# Fitting a Helical Minibinder to a TetR/AcrR Family Regulator

The surface covered by the binder is largely helical, with acidic side chains at one end and a mixture of aliphatic and polar ones at the other. It belongs to a TetR/AcrR family transcriptional regulator from Levilactobacillus, and the 63-residue binder lays two helices across it.

Target sequence: MAEDKIIAAFLDLLAEQPYAKLNVRTIMSHAELTRTVFYEYFDNKDDLARVTLSTLLEGVILRASKVFTPNRTMNTATTLASLQVLRDHRHEIRLLFAVQQGEVHLRAEFQQQVANLIRAQVQQYWPQTPARKVDYFAQLFASSMITTILWFFQHEDATEAEVVAAIDTCVFQGMSGLLTQS

Starting binder: MSERRRRRLEFYLRLALQYARQFSREHHHHHHRHGDGEDRSAERWFEFLLKRAAKLLDRERRQ

Folding the sequences together gives this model.
């Protein structure tokens, strides 16, 4: 309950001012809670920012480890589910993707998290693929997913099905040539 | 423990295990000969996930 109020206050303030101007005092004043309560849940505002994004995208992050099948196909149902979460939280994700200060860069961190999960999945399913190709595959796929998400946010009339089809056609089919045949 | 808190704990632990397996493989092949942003990013996320799991467990123990 208090954690949710702090997260909500953080998102409200992000909509009105840059991350650099936020501090624990301002966030907790907006949440109508004491500063002591903040430190029961978070170490600092950077911790809050990371928790906020990971909480919103928990399902998307978990599904990134399941986007492929061992038979060299994309998991369409998993991808559709992730796109629905992204649409439902479009406003908040746009705000969070703009967070960048010091060592915190939420969009870049999310991209790297996706790349790491893709790398692990490719290594598990296609262990004969050379490490250099696995790395390129993971980096390109993750970068392509960020591009796709931002495009999806800008085209409100695009459907999840259109976007899944575009990912399969434009990204996965071309990149699957990097994977060693089963 | 609430269902929401349990799901968050599972989330943190499942992801931490994925990173732990990745680190184990990398230590067998290479220790490190670059170690710029990408290596430190994965380590920061692993440490972040473990910290979040520990915080949830500490709060349950205090109840």
């Amino acid at each position: 309950m208090a954690e949710d109020k702090i997260i909500a206050a953080f998102l409200d303030l992000l909509a009105e001012q840059p991350y650099a101007k936020l501090n624990v005092r301002t966030i907790m004043s907006h949440a109508e809670l004491t500063r002591t309560v903040f430190y029961e849940y978070f170490d600092n505002k950077d911790d809050l920012a990371r928790v906020t994004l990971s909480t919103l995208l928990e399902g998307v992050i978990l599904r990134a480890s399941k986007v492929f099948t061992p038979n060299r196909t994309m998991n369409t149902a998993t991808t559709l589910a992730s796109l629905q979460v992204l649409r439902d939280h479009r406003h908040e994700i746009r705000l969070l993707f703009a967070v960048q200060q010091g060592e915190v860069h939420l969009r870049a961190e999310f991209q790297q998290q996706v790349a790491n999960l893709i790398r692990a999945q490719v290594q598990q399913y296609w262990p004969q693929t050379p490490a250099r190709k696995v790395d390129y595959f993971a980096q390109l796929f993750a970068s392509s997913m960020i591009t796709t998400i931002l495009w999806f946010f800008q085209h409100e009339d695009a459907t999840e099905a259109e976007v899944v089809a575009a990912i399969d056609t434009c990204v996965f089919q071309g990149m699957s040539g990097l994977l060693t045949q089963s | 423990m609430s269902e929401r808190r349990r799901r968050r704990l599972e989330f943190y632990l499942r992801l931490a295990l994925q990173y732990a397996r990745q680190f184990s493989r990398e230590h067998h092949h290479h220790h490190h000969r670059h170690g710029d942003g990408e290596d430190r990013s994965a380590e920061r996320w692993f440490e972040f996930l473990l910290k979040r799991a520990a915080k949830l467990l500490d709060r349950e123990r205090r109840q």

All structures and outcomes here are computed predictions, not laboratory measurements. Each mutant is made from, and compared with, the best design so far.

## 1. R4K + K55E

Here R4K + K55E sharply lowers predicted binding, leaving no reliably placed complex. Originally, binder Arg4 and Lys55 form salt bridges with target Asp4 and Asp43, respectively. Lysine keeps the charge at position 4, whereas glutamate at 55 would face another acid, making it the likelier culprit.

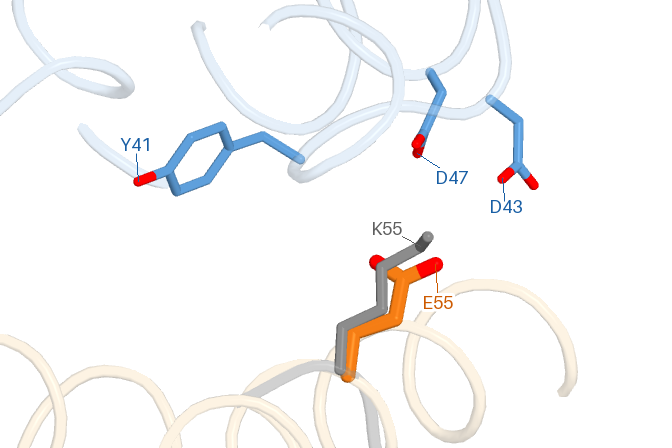
K55E near target Tyr41, Asp43 and Asp47, with the old side chain gray, the new one orange and target residues blue. Dashes in these pictures mark polar contacts in a single prediction; only those that persist from model to model count as bonds in the text.

## 2. Q22E + R52Q

It would seem that Q22E + R52Q leaves predicted affinity lower, and the binder's position becomes uncertain. Binder Gln22 only grazes the target, but Arg52 pairs with target Glu3 and Asp47, hydrogen-bonds to the Tyr41 backbone and rests on Val51. Disturbing that network probably matters more.

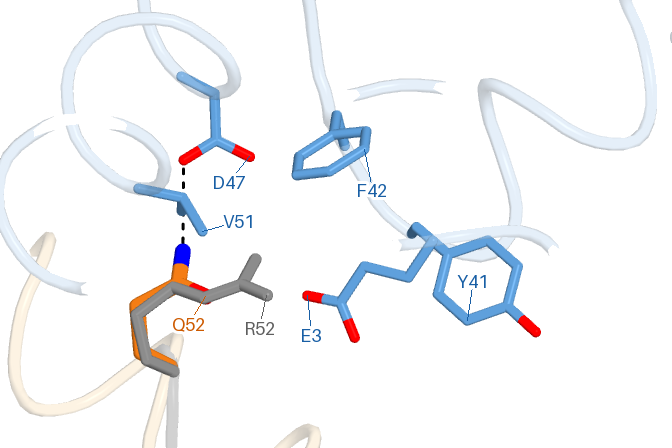
R52Q near target Glu3, Tyr41, Asp47 and Val51.

## 3. Y12N + E38I + K51A + R59T

Introduced into the starting design, Y12N + E38I + K51A + R59T produces a predicted loss in binding, with no dependable docking. Removing binder Glu38 could relieve repulsion from target Asp135. However, alanine cannot replace the salt bridges from binder Lys51 to target Asp43 and Asp47, and Arg59, which lies against target Tyr41, is shortened. Blame cannot be divided among the four.

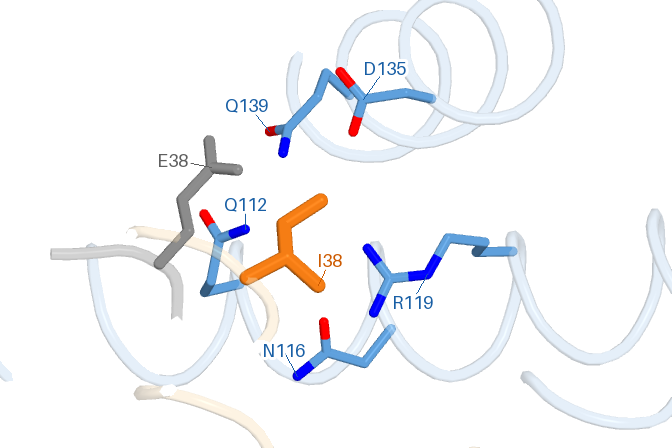
E38I near target Asn116, Arg119 and Asp135.

## 4. Q18F + Q22E

Q18F + Q22E, compared with the starting design, is predicted to enhance affinity. On the binder's first helix, Gln18 touches target Leu117, while Phe18 spreads across Asn116, Leu117 and Ala120. Glu22 merely brushes target Ala120, so the broader nonpolar contact is a plausible, though unisolated, cause. Both replacements are carried forward.

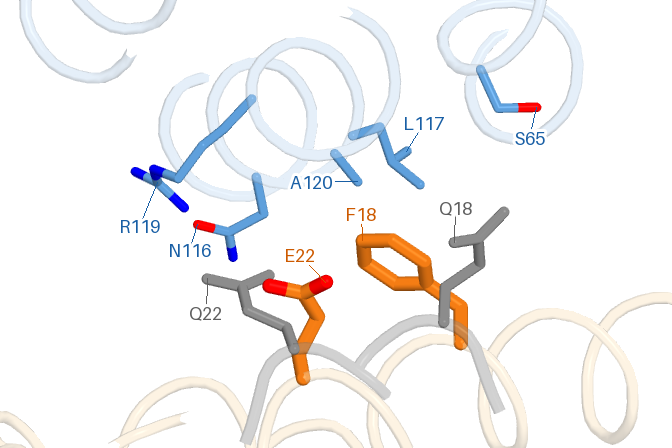
Q18F + Q22E near target Asn116, Leu117, Arg119 and Ala120.

## 5. Y19I + F48Q

In models of the complex, the Y19I + F48Q mutant binds less favorably than the best design so far. Binder Ile19 touches target Asn116 and Leu117 but lacks tyrosine's hydrogen bonds to Gln113 and Asn116. Binder Gln48 abandons the contacts phenylalanine makes with target Arg50 and Val51. Either loss could contribute.

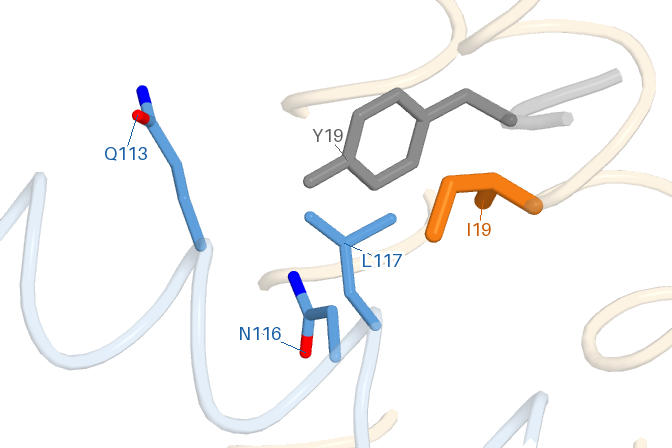
Y19I near target Gln113, Asn116 and Leu117.

## 6. R8Y + E22D

The binder is altered by R8Y + E22D. Its predicted grip is thereby greatly loosened, and no clear binding arrangement remains. Tyrosine cannot reproduce the salt bridge from binder Arg8 to target Glu3, and its bulk may fit poorly. Aspartate at 22 shortens a marginal contact and also favors helices less than glutamate.

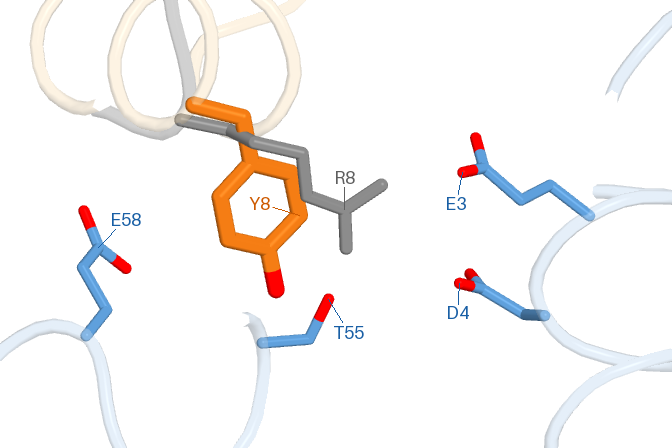
R8Y near target Glu3, Asp4, Thr55 and Glu58.

## 7. R44F + R59I

Here R44F + R59I raises predicted binding. Binder Arg44 has no persistent partner, whereas Phe44 lies against target Arg50; a ring can cover arginine's side chain without charge repulsion. Binder Ile59 keeps the contact with target Tyr41, and Arg8 gains a salt bridge to target Asp4. The shares of credit are unknown, and both replacements are kept.

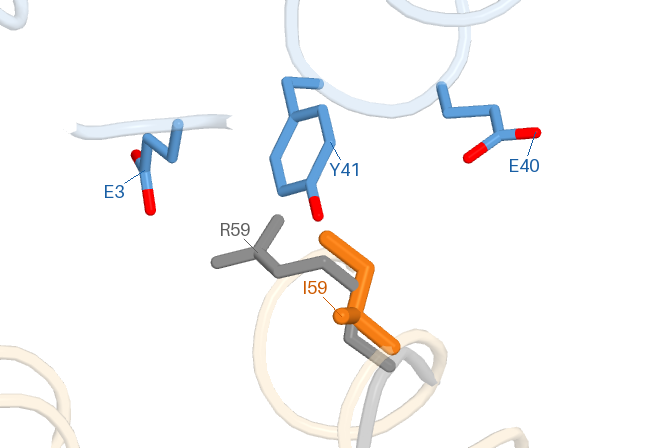
R59I near target Glu3, Glu40 and Tyr41.

## 8. R52L + I59M

It would seem that R52L + I59M leaves computed affinity much lower, with the binder no longer convincingly placed. Leucine at 52 could cover target Val51 but offers nothing to Glu3, Asp47 or the Tyr41 backbone. Losing those polar bonds is a likely cause, although binder Met59 may also fit target Tyr41 less well than isoleucine.

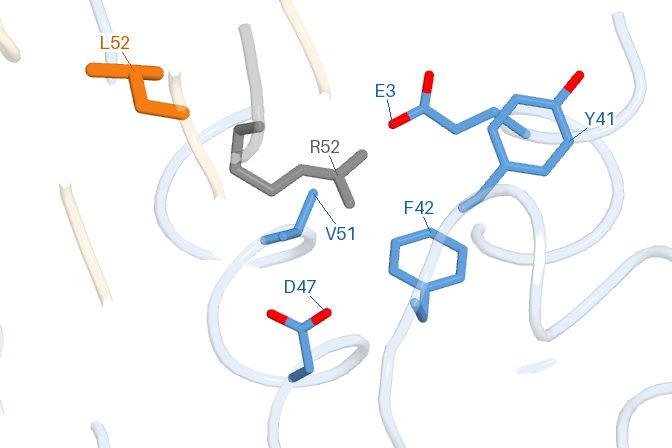
R52L near target Glu3, Tyr41, Asp47 and Val51.

## 9. R8H

Introduced into the best design so far, R8H produces essentially no net change in predicted binding. Binder Arg8 pairs with target Glu3 and Asp4; histidine instead rests on Thr55 and hydrogen-bonds to Glu58. The new contacts apparently compensate, so lost charge alone is unlikely to explain mutant 6. Arg8 stays.

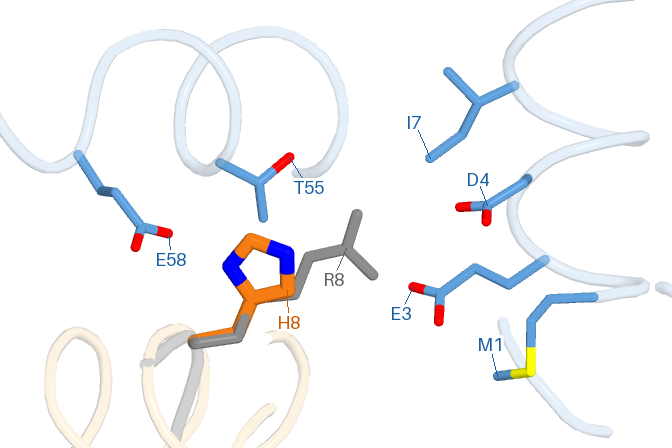
R8H near target Glu3, Asp4, Thr55 and Glu58.

## 10. Y19R + L56P

Y19R + L56P is predicted to reduce affinity severely, and the complex becomes ill-defined. Binder Tyr19 both covers and hydrogen-bonds to target Asn116, a fit arginine may not match. Binder Leu56 scarcely reaches target Glu3, but proline lacks a backbone amide hydrogen and could disrupt the second helix.

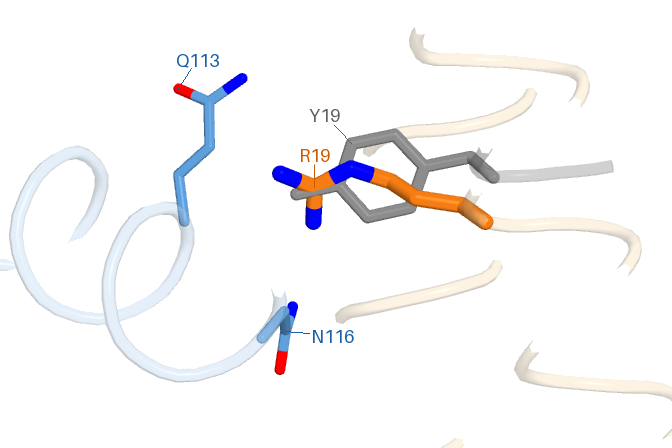
Y19R near target Gln113 and Asn116.

## 11. E38R + F48M

In the modelled complex, the E38R + F48M mutant binds about as favorably as the best design so far. Binder residue 38 remains peripheral, near target His105. Binder Met48 only skims target Arg50, giving up phenylalanine's packing there and on Val51. New contacts, including binder Trp45 with target Gln112, may offset this. Neither replacement is adopted.

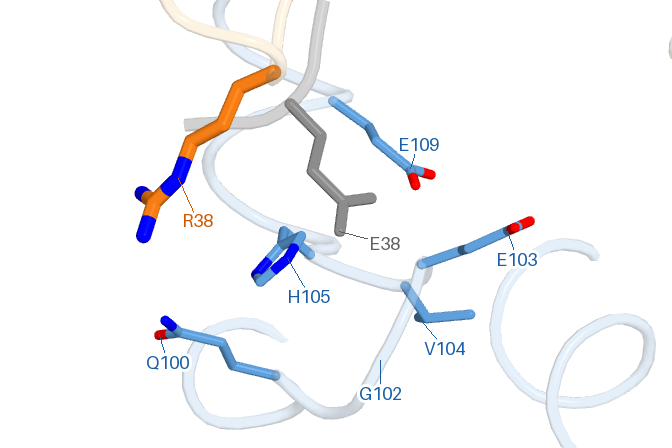
E38R near target Glu103, His105 and Glu109.

## 12. E38D

The binder is altered by E38D. Its predicted grip is thereby kept much as it was. Binder Glu38 makes only glancing contact with target His105, and the shorter aspartate has no lasting partner, so there is apparently little to lose. Glu38 stays.

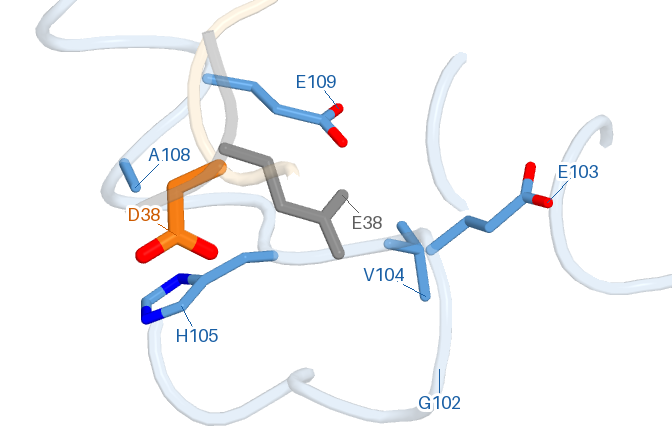
E38D near target Val104, His105 and Glu109.

## 13. F11I

Here F11I lowers predicted binding. Binder Phe11 spans target Ser54, Glu58, Ile61 and Leu62. Isoleucine keeps Glu58 and Leu62 and adds Gly59, but misses Ser54 and Ile61; the salt bridge from binder Arg7 to target Glu58 also disappears. This single replacement suggests that the site needs a ring's breadth as well as hydrophobicity.

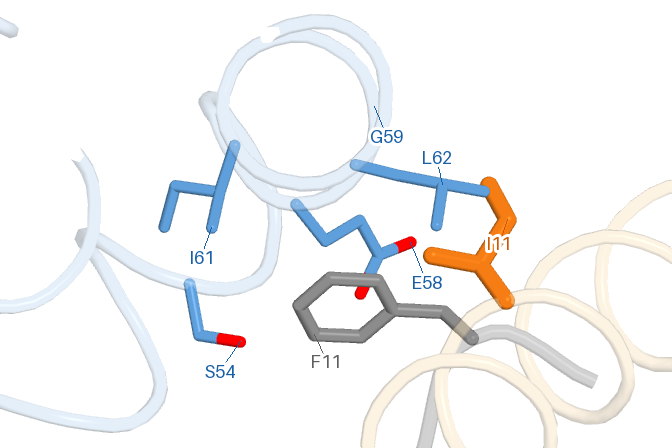
F11I near target Ser54, Glu58, Gly59, Ile61 and Leu62.

## 14. R52H

It would seem that R52H leaves predicted affinity higher. Binder His52 gives up arginine's salt bridges and backbone hydrogen bond, yet hydrogen-bonds to target Asp47 and rests on Val51. Meanwhile, binder Arg5 takes over pairing with target Glu3. A compact polar ring may fit here in a way that glutamine and leucine do not, although neither was tested alone. His52 is carried forward.

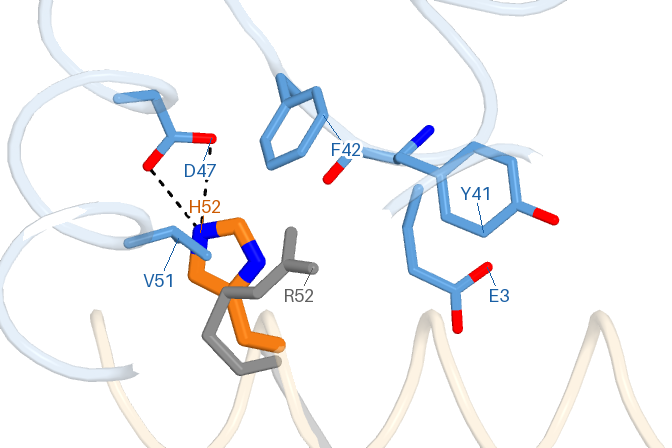
R52H near target Glu3, Tyr41, Asp47 and Val51.

## 15. R5E + E38L + A42L + L49Y

Introduced into the best design so far, R5E + E38L + A42L + L49Y produces a predicted gain in binding. Three previously unengaged positions on the binder's second helix find partners: Leu38 meets target Arg119, Leu42 meets Asn116, and Tyr49 both contacts and hydrogen-bonds to Gln113. Binder Glu5 loses arginine's salt bridge to target Glu3 but still touches Met1. The added coverage probably outweighs that loss, and all four are kept together.

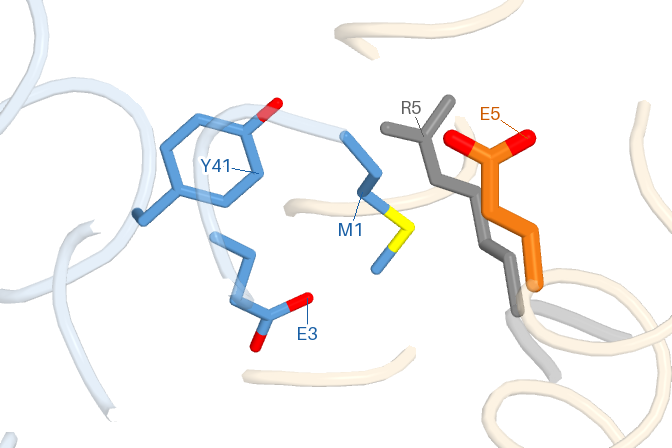
R5E near target Met1, Glu3 and Tyr41.

## 16. L15K + E22V + F48I + I59T

L15K + E22V + F48I + I59T is predicted to reduce affinity markedly. Binder Lys15 loses leucine's contact with target Ile61. Binder Val22, Ile48 and Thr59 retain only faint contact with target Ala120, Arg50 and Glu40, respectively, and the latter two no longer cover Val51 and Tyr41. Packing thins across both helices, so the damage may be cumulative.

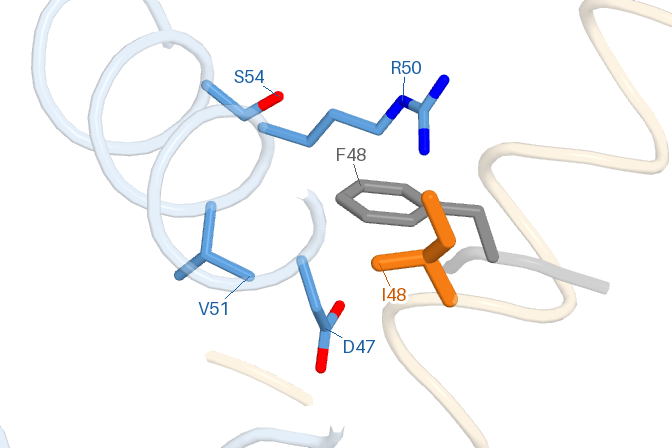
F48I near target Asp47, Arg50, Val51 and Ser54.

## 17. R4T + R33D

In models of the complex, the R4T + R33D mutant binds about as favorably as the best design so far. Binder Thr4 gives up the salt bridge to target Asp4, while loop residue 33 makes no stable contact in either form. That bridge appears dispensable here, which further implicates K55E in mutant 1. Neither replacement is adopted.

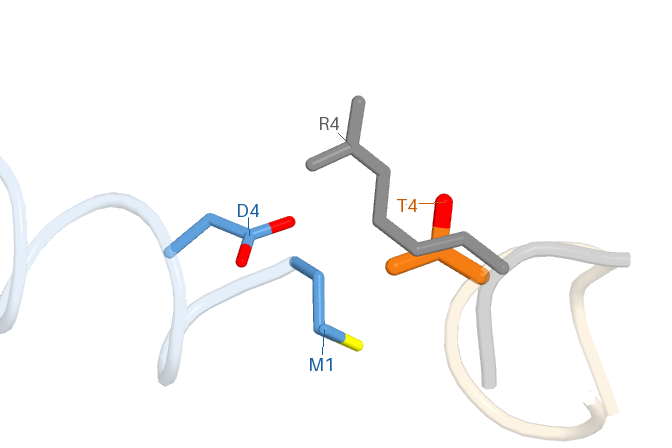
R4T near target Met1 and Asp4.

## What this target favors

The overall best is mutant 15, predicted to bind far better than the starting design, with a confidently modelled interface. It carries R5E + Q18F + Q22E + E38L + A42L + R44F + L49Y + R52H + R59I.

Final binder: MSERERRRLEFYLRLALFYAREFSREHHHHHHRHGDGLDRSLEFWFEFYLKHAAKLLDIERRQ

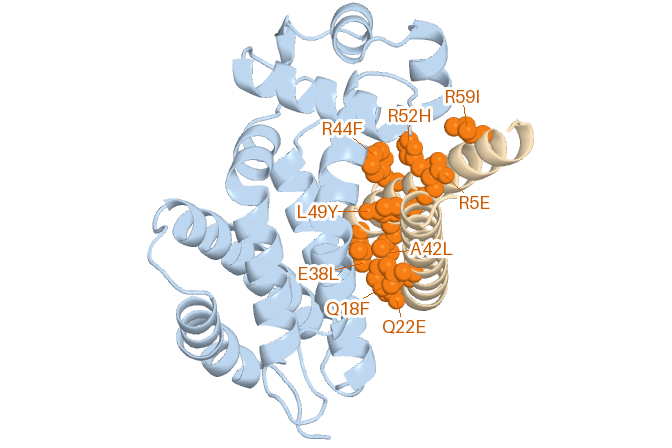
The whole final complex, with the target pale blue, the binder pale orange and side chains that differ from the start as orange spheres.

The predictions favor broad nonpolar coverage. On the binder's first helix, Phe11 and Leu15 cover the patch around target Ile61, and Phe18 covers Leu117 and Ala120. On the second, Phe44 and Phe48 lie over target Arg50, and Ile59 over Tyr41. The target's polar stretch from Gln112 to Arg119 suits large binder side chains: Tyr19, Leu38, Leu42, Trp45 and Tyr49, the last two adding hydrogen bonds. Support for most of these comes from combined replacements.

Around target Asp43 and Asp47, the predictions favor lysines at binder positions 51 and 55 and histidine at 52. Positions 4, 8 and 38 tolerate some variety. They disfavor shrinking Phe11 and, less certainly, putting an acid at 55, leucine or glutamine at 52, a charge at 15, or proline within the second helix.